Researcher: The target is the Fe2+/Zn2+ uptake regulation protein from Oscillospiraceae, possibly just one domain of it: MKKHRMLILDIIKSSEEHMKAEEIYMKAKQLQPSIAVGTVYRNLGLMTEAGEIRRISILNAPDRYDKSLHPHEHLICQNCGELTDITVSDLKEYMEKQTGIEILSYELNLRYICDKCKNG

The starting design is a 70-residue minibinder: GPEALVIISLRLRVRLPKSLPKKYRFSADGIEVSVDAKRNTVFFRGTVRMKDVGSRLERMLRLLPEIYRQ

The predicted pose of the binder on its target:
Amino acid sequence: MKKHRMLILDIIKSSEEHMKAEEIYMKAKQLQPSIAVGTVYRNLGLMTEAGEIRRISILNAPDRYDKSLHPHEHLICQNCGELTDITVSDLKEYMEKQTGIEILSYELNLRYICDKCKNG
Amino acid sequence: GPEALVIISLRLRVRLPKSLPKKYRFSADGIEVSVDAKRNTVFFRGTVRMKDVGSRLERMLRLLPEIYRQ
Repeated sequence: MKKHRMLILDIIKSSEEHMKAEEIYMKAKQLQPSIAVGTVYRNLGLMTEAGEIRRISILNAPDRYDKSLHPHEHLICQNCGELTDITVSDLKEYMEKQTGIEILSYELNLRYICDKCKNG
Repeated sequence: GPEALVIISLRLRVRLPKSLPKKYRFSADGIEVSVDAKRNTVFFRGTVRMKDVGSRLERMLRLLPEIYRQ
């Protein structure tokens, strides 16, 4: 149902965080109590395949979903999966200038063990 | 902190020559490089201290043109 797809997309676009599917479902259910969890997961899969949103895979943690396919950078804890957006201004342009090669898209991930997990 | 070890993963989608092997890997300067010419993808992975992320990224970028010279 296309109505559910728009609801889910609006939730993802309005968030300043990278949401897990469960979090998206909980927000969607608050807005439309009749929505089924399977409907949310199905739409997330379809929207990812269609390029409307991006699925971020994290080892040993639930996937996260991000609005739009703009290239950007992530800091990721390898242990708990805590994810932070970082922005490096004009990184695509910088890389193209340094290499002389057109870059169609990129993903830069920095994986480390955060202070919280280091003490665990 | 600036001494913390960080795994850098850089995935690039670029137009690769069809003369390249379909898929191959190599290592240079402690950087693992994977080339998938069918998918127009180059993947770099390396480990450095947080303070050295910038210089490691620059080294990865210097490897990219070398792929085209094969």

Where do they meet?

Modeller: The binder's first strand pairs with the target strand running from Leu104 to Tyr112. Binder Leu10, Leu12 and Val14, along with its first helix, cover a largely nonpolar target surface that includes Tyr94, Met95, Thr99, Ile101, Ile103 and Leu108. All structures and binding changes here come from computation, not measurement.

Researcher: What does I7Q/R13T do to the binder?

Modeller: Predicted binding is about the same. Loop residue 7 and strand residue 13 keep their backbone hydrogen bonds, which need no particular side chain. Thr13 adds a hydrogen bond to target Ser105, without evident benefit.

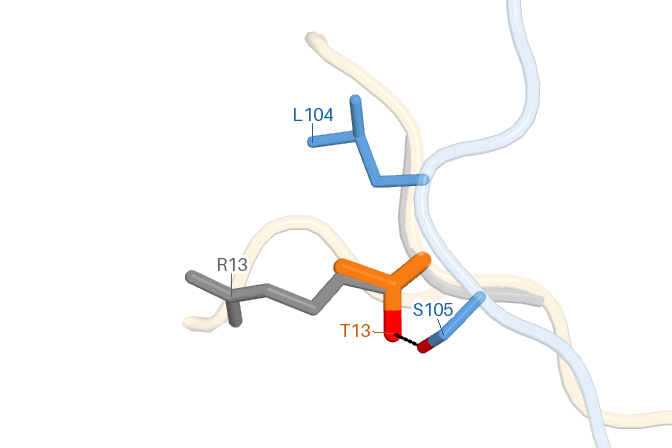
R13T beside target Leu104 and Ser105, with the old side chain gray, the new one orange and target residues blue. Each close-up shows one of several predicted models, with close polar atoms joined by dashes; the description keeps to bonds found in a majority of the models.

Researcher: And R11E/Y68M?

Modeller: The predicted effect is neutral. Despite the charge reversal, Glu11 keeps the backbone bond to target Glu107. On the binder's helix, Met68 covers target Ile101 as tyrosine does, so the ring seems dispensable.

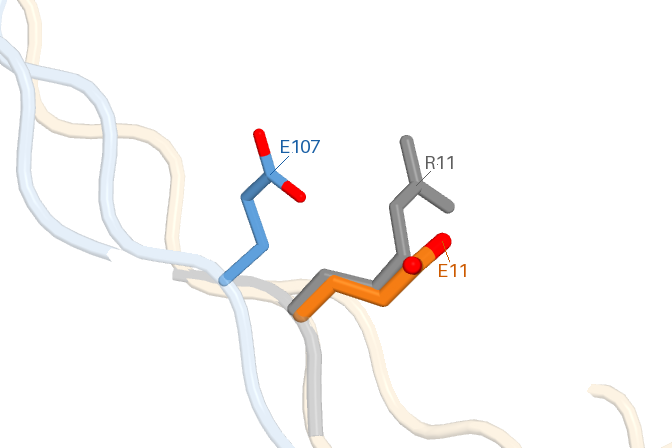
R11E with target Glu107.

Researcher: How about L12I/R15V/L57Y?

Modeller: This mutant is a poorer predicted binder. Leu12 reaches target Met95, Ile103 and Tyr106, whereas the beta-branched Ile12 keeps only Ile103. Val15 gives up the salt bridge to target Glu102. Tyr57 gains packing against the target helix, but binder Leu10 loses target Met95 and binder Leu61 loses target Thr99. The losses apparently outweigh the gain.

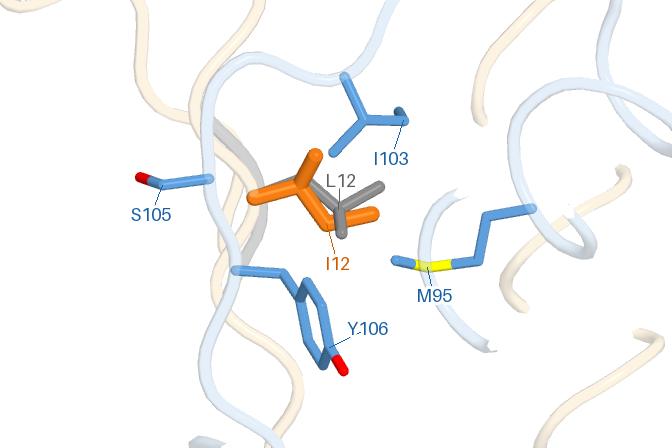
L12I among target Met95, Ile103, Ser105 and Tyr106.

Researcher: What happens with I7M/L10E/R11Y?

Modeller: It is far less likely to bind, by the model, and no reliable complex emerges. In the parent sequence, residues 7 and 11 bond through their backbones, while Leu10 rests on target Met95 and Leu108. A charge on that oily patch is my suspect, though the swaps aren't separated.

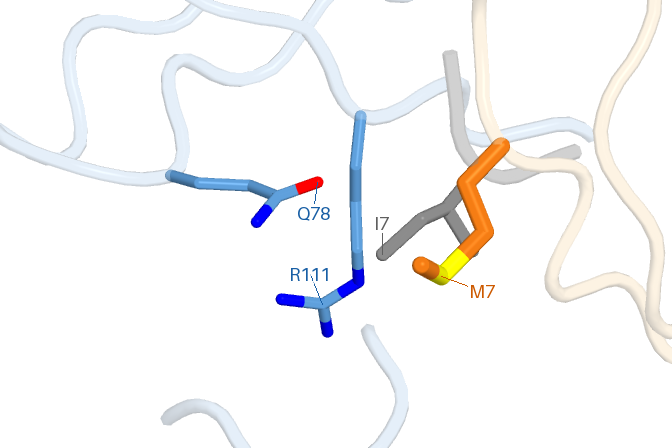
I7M near target Gln78 and Arg111.

Researcher: And L10V/V14G/L61R?

Modeller: The predicted effect is strongly negative, with no dependable placement of the binder. Valine shortens residue 10, glycine removes the side chain lying on target Ile101 and Ile103, and arginine brings charge to where Leu61 meets target Tyr94, Met95 and Thr99. Any of these could undermine the nonpolar core.

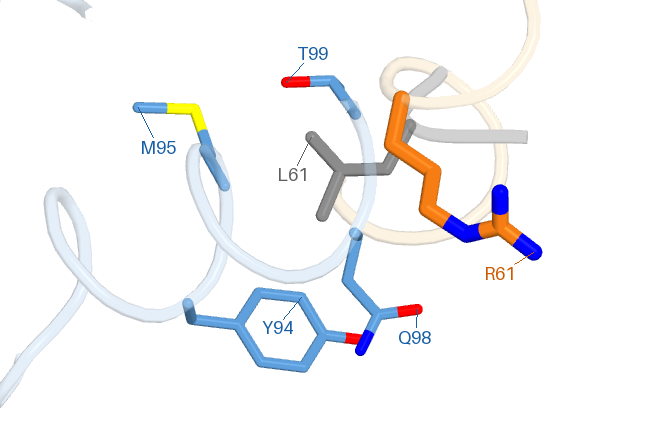
L61R with target Tyr94, Met95, Gln98 and Thr99.

Researcher: What about S9A/D52E/E58D?

Modeller: Predicted binding hardly moves. Ala9 loses serine's hydrogen bond to target Arg111 but keeps its backbone bond to target Asn109. On the helix, Asp58 still hydrogen-bonds to target Tyr94, and residue 52 has no lasting contact either way.

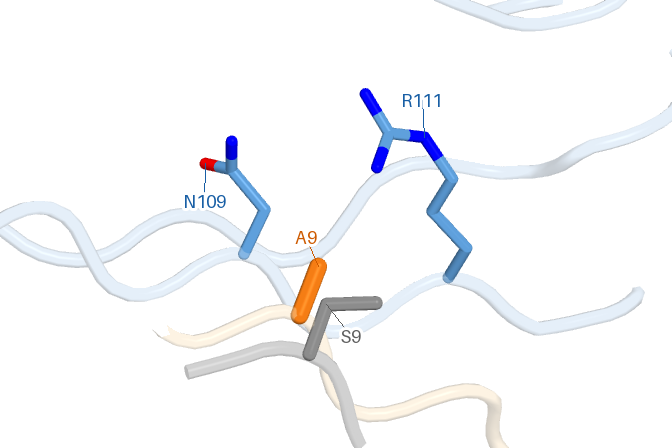
S9A with target Asn109 and Arg111.

Researcher: Suppose the mutant is S9A/L12E/R15M?

Modeller: That is predicted to impair binding severely, and the model finds no convincing pose. Ala9 is tolerated in the previous mutant, and Met15 cannot form a salt bridge with target Glu102. The likeliest cause, though, is Glu12, a carboxylate where leucine nestles against target Met95 and Ile103.

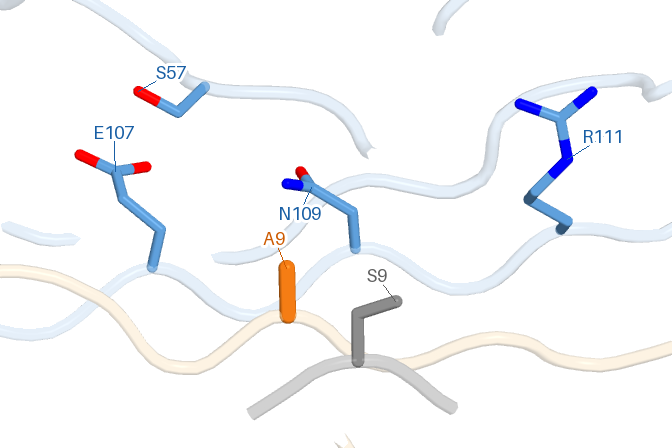
S9A with target Ser57, Glu107, Asn109 and Arg111.

Researcher: What does L5I/I8A/R15N do?

Modeller: It is an equally good predicted binder. Residue 5 still just brushes the target, Ala8 gives up most of the packing on target Leu110, and Asn15 loses the salt bridge to target Glu102. Binder Leu57 picks up target Leu108, which may compensate, but neither lost contact looks essential.

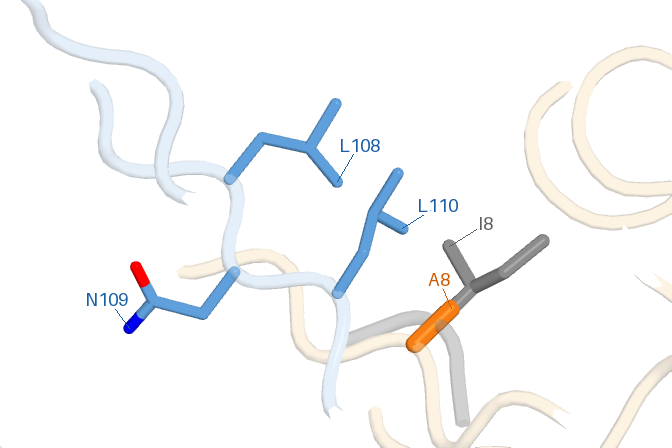
I8A beside target Leu108, Asn109 and Leu110.

Researcher: And R11Q/E58P/P65K?

Modeller: No real change in binding is predicted. Gln11 keeps the backbone bond to target Glu107, and Lys65 lies on target Thr99 as proline does. Pro58 loses the hydrogen bond to target Tyr94, while binder Leu57 gains packing there, so that bond seems optional.

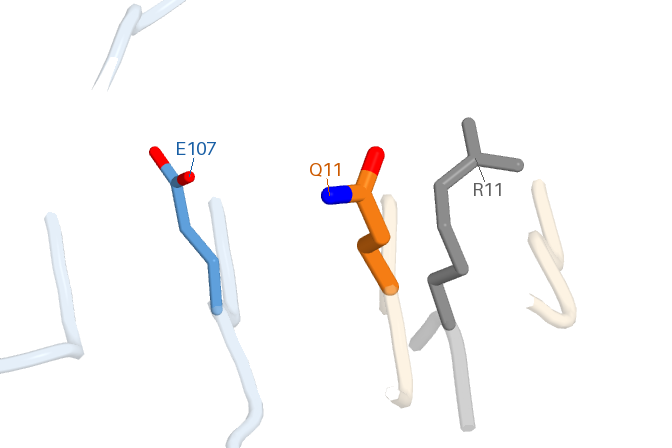
R11Q with target Glu107.

Researcher: How does V6I/L12K fare?

Modeller: By the model, it is much less likely to bind, and its position is unresolved. Ile6 is a modest enlargement of a loop valine on target Leu110. Lys12 puts a charge in leucine's nonpolar seat, so I infer that this spot rejects either sign.

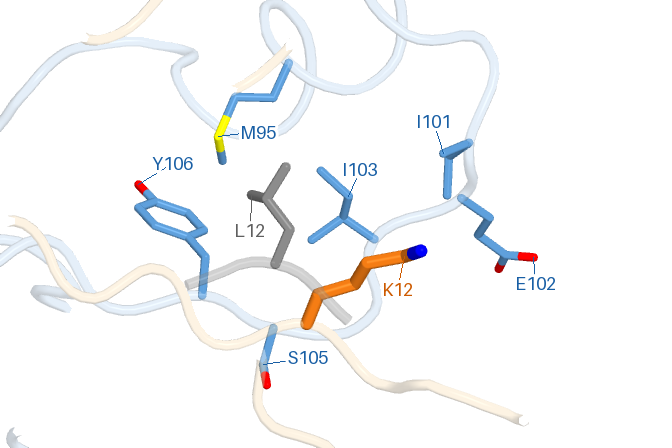
L12K among target Met95, Ile101, Glu102, Ile103, Ser105 and Tyr106.

Researcher: What about P65V/Y68V?

Modeller: The predicted effect is negligible. The valines take over the helix contacts with target Thr99 and Ile101, although binder Leu61 loses target Tyr94 and binder Leu64 loses target Thr99. This edge appears forgiving.

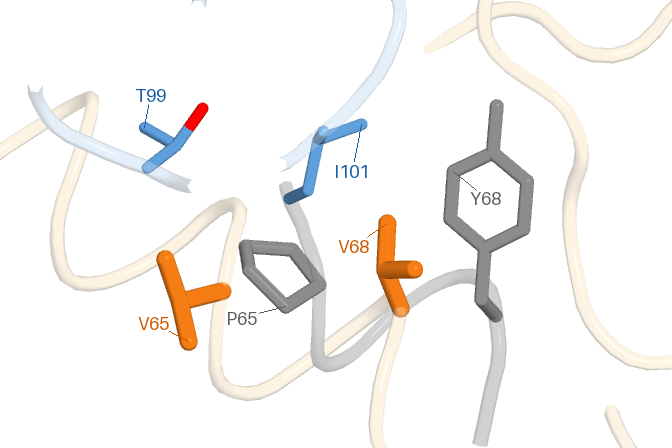
P65V and Y68V against target Thr99 and Ile101.

Researcher: And V6D/R11E/V14I?

Modeller: This is predicted to improve binding, and it becomes the parent sequence. The binder's strand slides by two residues, so Glu11 pairs with target Asn109 instead of Glu107 and forms a salt bridge with target Arg111. Asp6 leaves target Leu110 for a salt bridge with target Lys118. Ile14 holds target Ile103, and binder Leu12 now sits on target Met95 and Leu108. Matching acids to target bases may favor this alignment, but R11E is neutral alongside Y68M, so it cannot take sole credit.

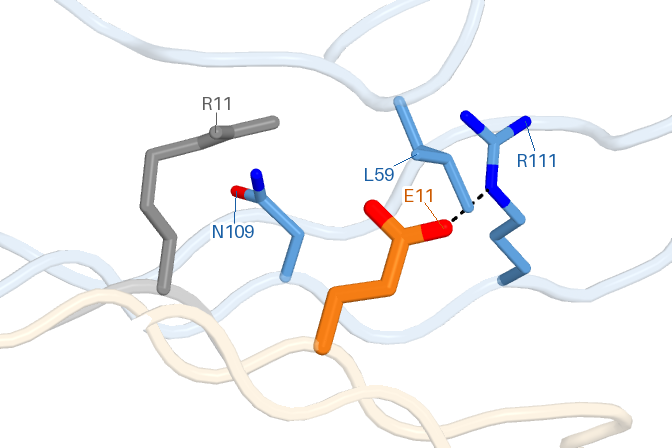
R11E with target Leu59, Asn109 and Arg111, the earlier binder superimposed on the mutant's pose.

Researcher: From there, what does I8H/I14L do?

Modeller: Predicted binding stays level. His8 keeps the backbone bond to target Arg111 and the packing on target Gln78 and Ile113, but drops Tyr112. Leu14 reaches target Met95 as well as Ile103, while binder Asp6 loses its salt bridge. The swaps aren't kept.

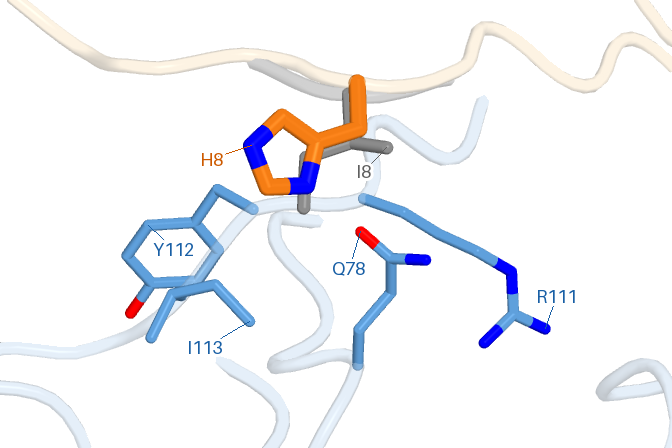
I8H with target Gln78, Arg111, Tyr112 and Ile113.

Researcher: And L12H/Y68I?

Modeller: It is a far poorer predicted binder. Ile68 still covers target Ile101. His12 keeps leucine's partners, adds target Tyr106 and hydrogen-bonds to the backbone of target Glu107, so the contacts alone don't explain the drop. Burying a polar ring may cost more than those additions repay.

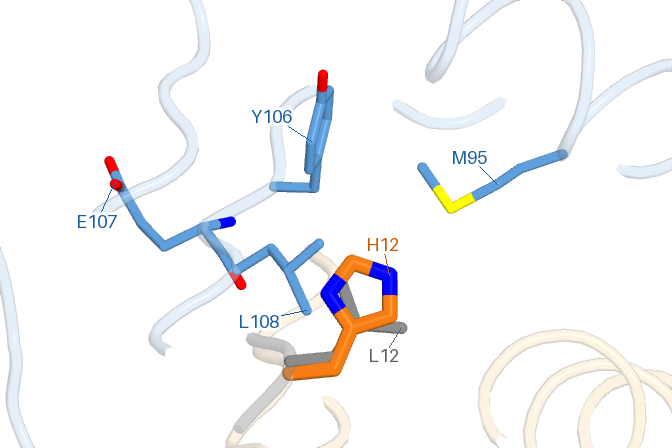
L12H among target Met95, Tyr106, Glu107 and Leu108.

Researcher: What about L12R/R13N/P17K?

Modeller: The predicted effect is large and negative. Arg12 only grazes target Met95 and Leu108, where leucine packs. Asn13 adds hydrogen bonds to target Ser57 and Glu107, and Lys17, in the loop, forms a salt bridge with target Glu102, while binder Asp6 loses its own. The new polar contacts apparently cannot replace the packing at 12.

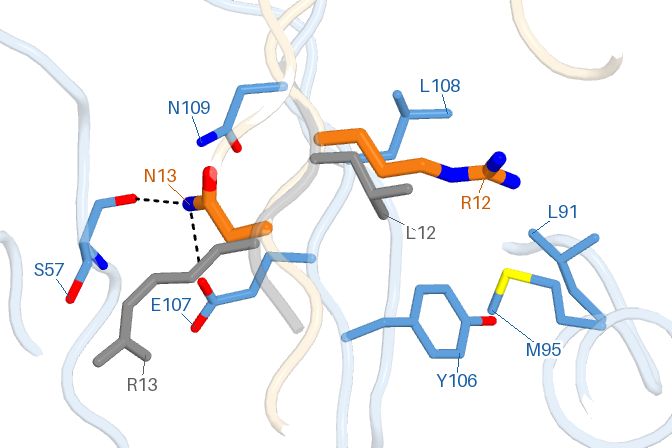
R13N and L12R with target Ser57, Leu91, Met95, Tyr106, Glu107, Leu108 and Asn109.

Researcher: How does I8R/S9G do?

Modeller: The model makes this mutant more likely to bind, so it is now the parent sequence. Both residues keep their backbone bonds to target Arg111, and Arg8 lies on target Gln78 and Ile113, losing Tyr112. The gains are elsewhere: binder Asp6 trades its salt bridge for a backbone bond to target Ile113, binder Val53 meets target Leu110, and binder Leu61 meets target Tyr94. The swaps may together let the strand and helix settle more closely.

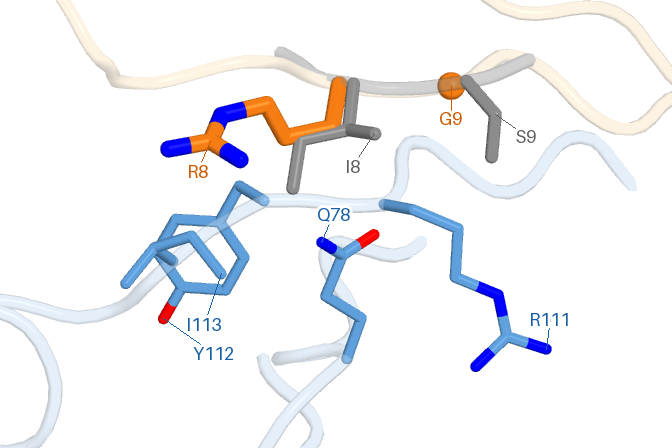
I8R and S9G with target Gln78, Arg111, Tyr112 and Ile113.

Researcher: And L10M/M50A/E58D?

Modeller: It is neither a better nor a poorer predicted binder. Met10, also nonpolar, covers target Leu108 and Leu110 as leucine does. Asp58 keeps the hydrogen bond to target Tyr94, and residue 50 stays out of steady contact.

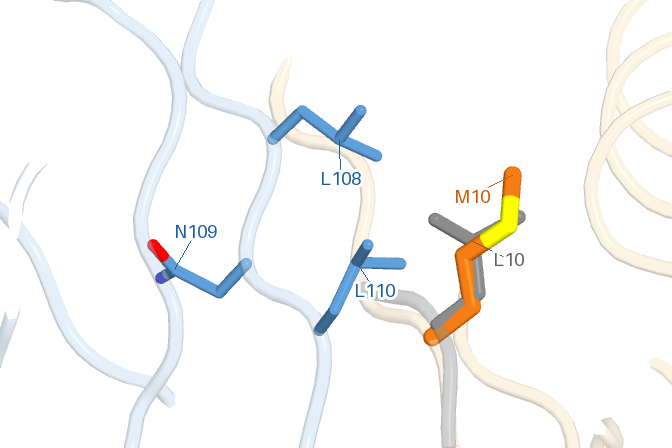
L10M with target Leu108, Asn109 and Leu110, the parent superimposed on the mutant's pose.

Researcher: What about L10M/L16V/P17A?

Modeller: Binding is predicted to be much the same. Met10 again stands in for leucine, Val16 gains packing on target Ile101, and Ala17 adds a backbone bond to target Glu102. Binder Arg8 loses target Ile113 and binder Val53 loses target Leu110, perhaps cancelling the gains.

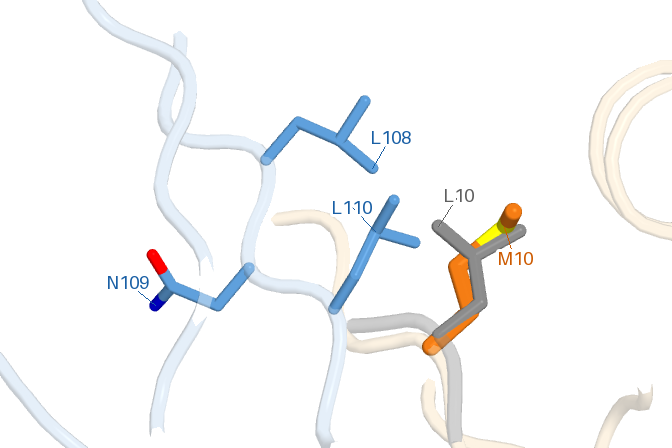
L10M beside target Leu108, Asn109 and Leu110, with the parent overlaid on this mutant's pose.

Researcher: Which design is best overall?

Modeller: The one carrying V6D/I8R/S9G/R11E/V14I, a far better predicted binder than the start, with a confidently modelled interface: GPEALDIRGLELRIRLPKSLPKKYRFSADGIEVSVDAKRNTVFFRGTVRMKDVGSRLERMLRLLPEIYRQ

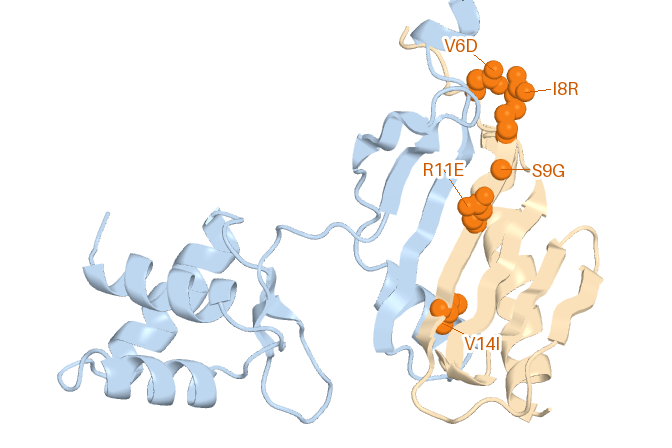
The final complex, with the target pale blue, the binder pale orange and side chains that differ from the start as orange spheres.

Researcher: So what does this target want from a binder?

Modeller: The predictions favor a strand paired backbone to backbone along target Leu104 to Ile113, with nonpolar side chains at binder positions 10, 12 and 14. Leucine or methionine suits 10, against target Leu108 and Leu110. Leucine suits 12, against target Met95 and Leu108, and isoleucine or leucine suits 14, against target Ile103. Binder Leu61 and Leu64 extend that cover from the helix, while 58, 65 and 68 accept varied side chains.

The favored alignment has binder Glu11 beside target Arg111 and binder Asp6 by target Ile113 and Lys118, with Arg8 and Gly9 between them. The predictions argue against charged or polar residues at 12, and more tentatively against charge at 10 or 61 and glycine at 14, though all of these come with other swaps. Extra hydrogen bonds and salt bridges don't appear to make up for a disturbed nonpolar core.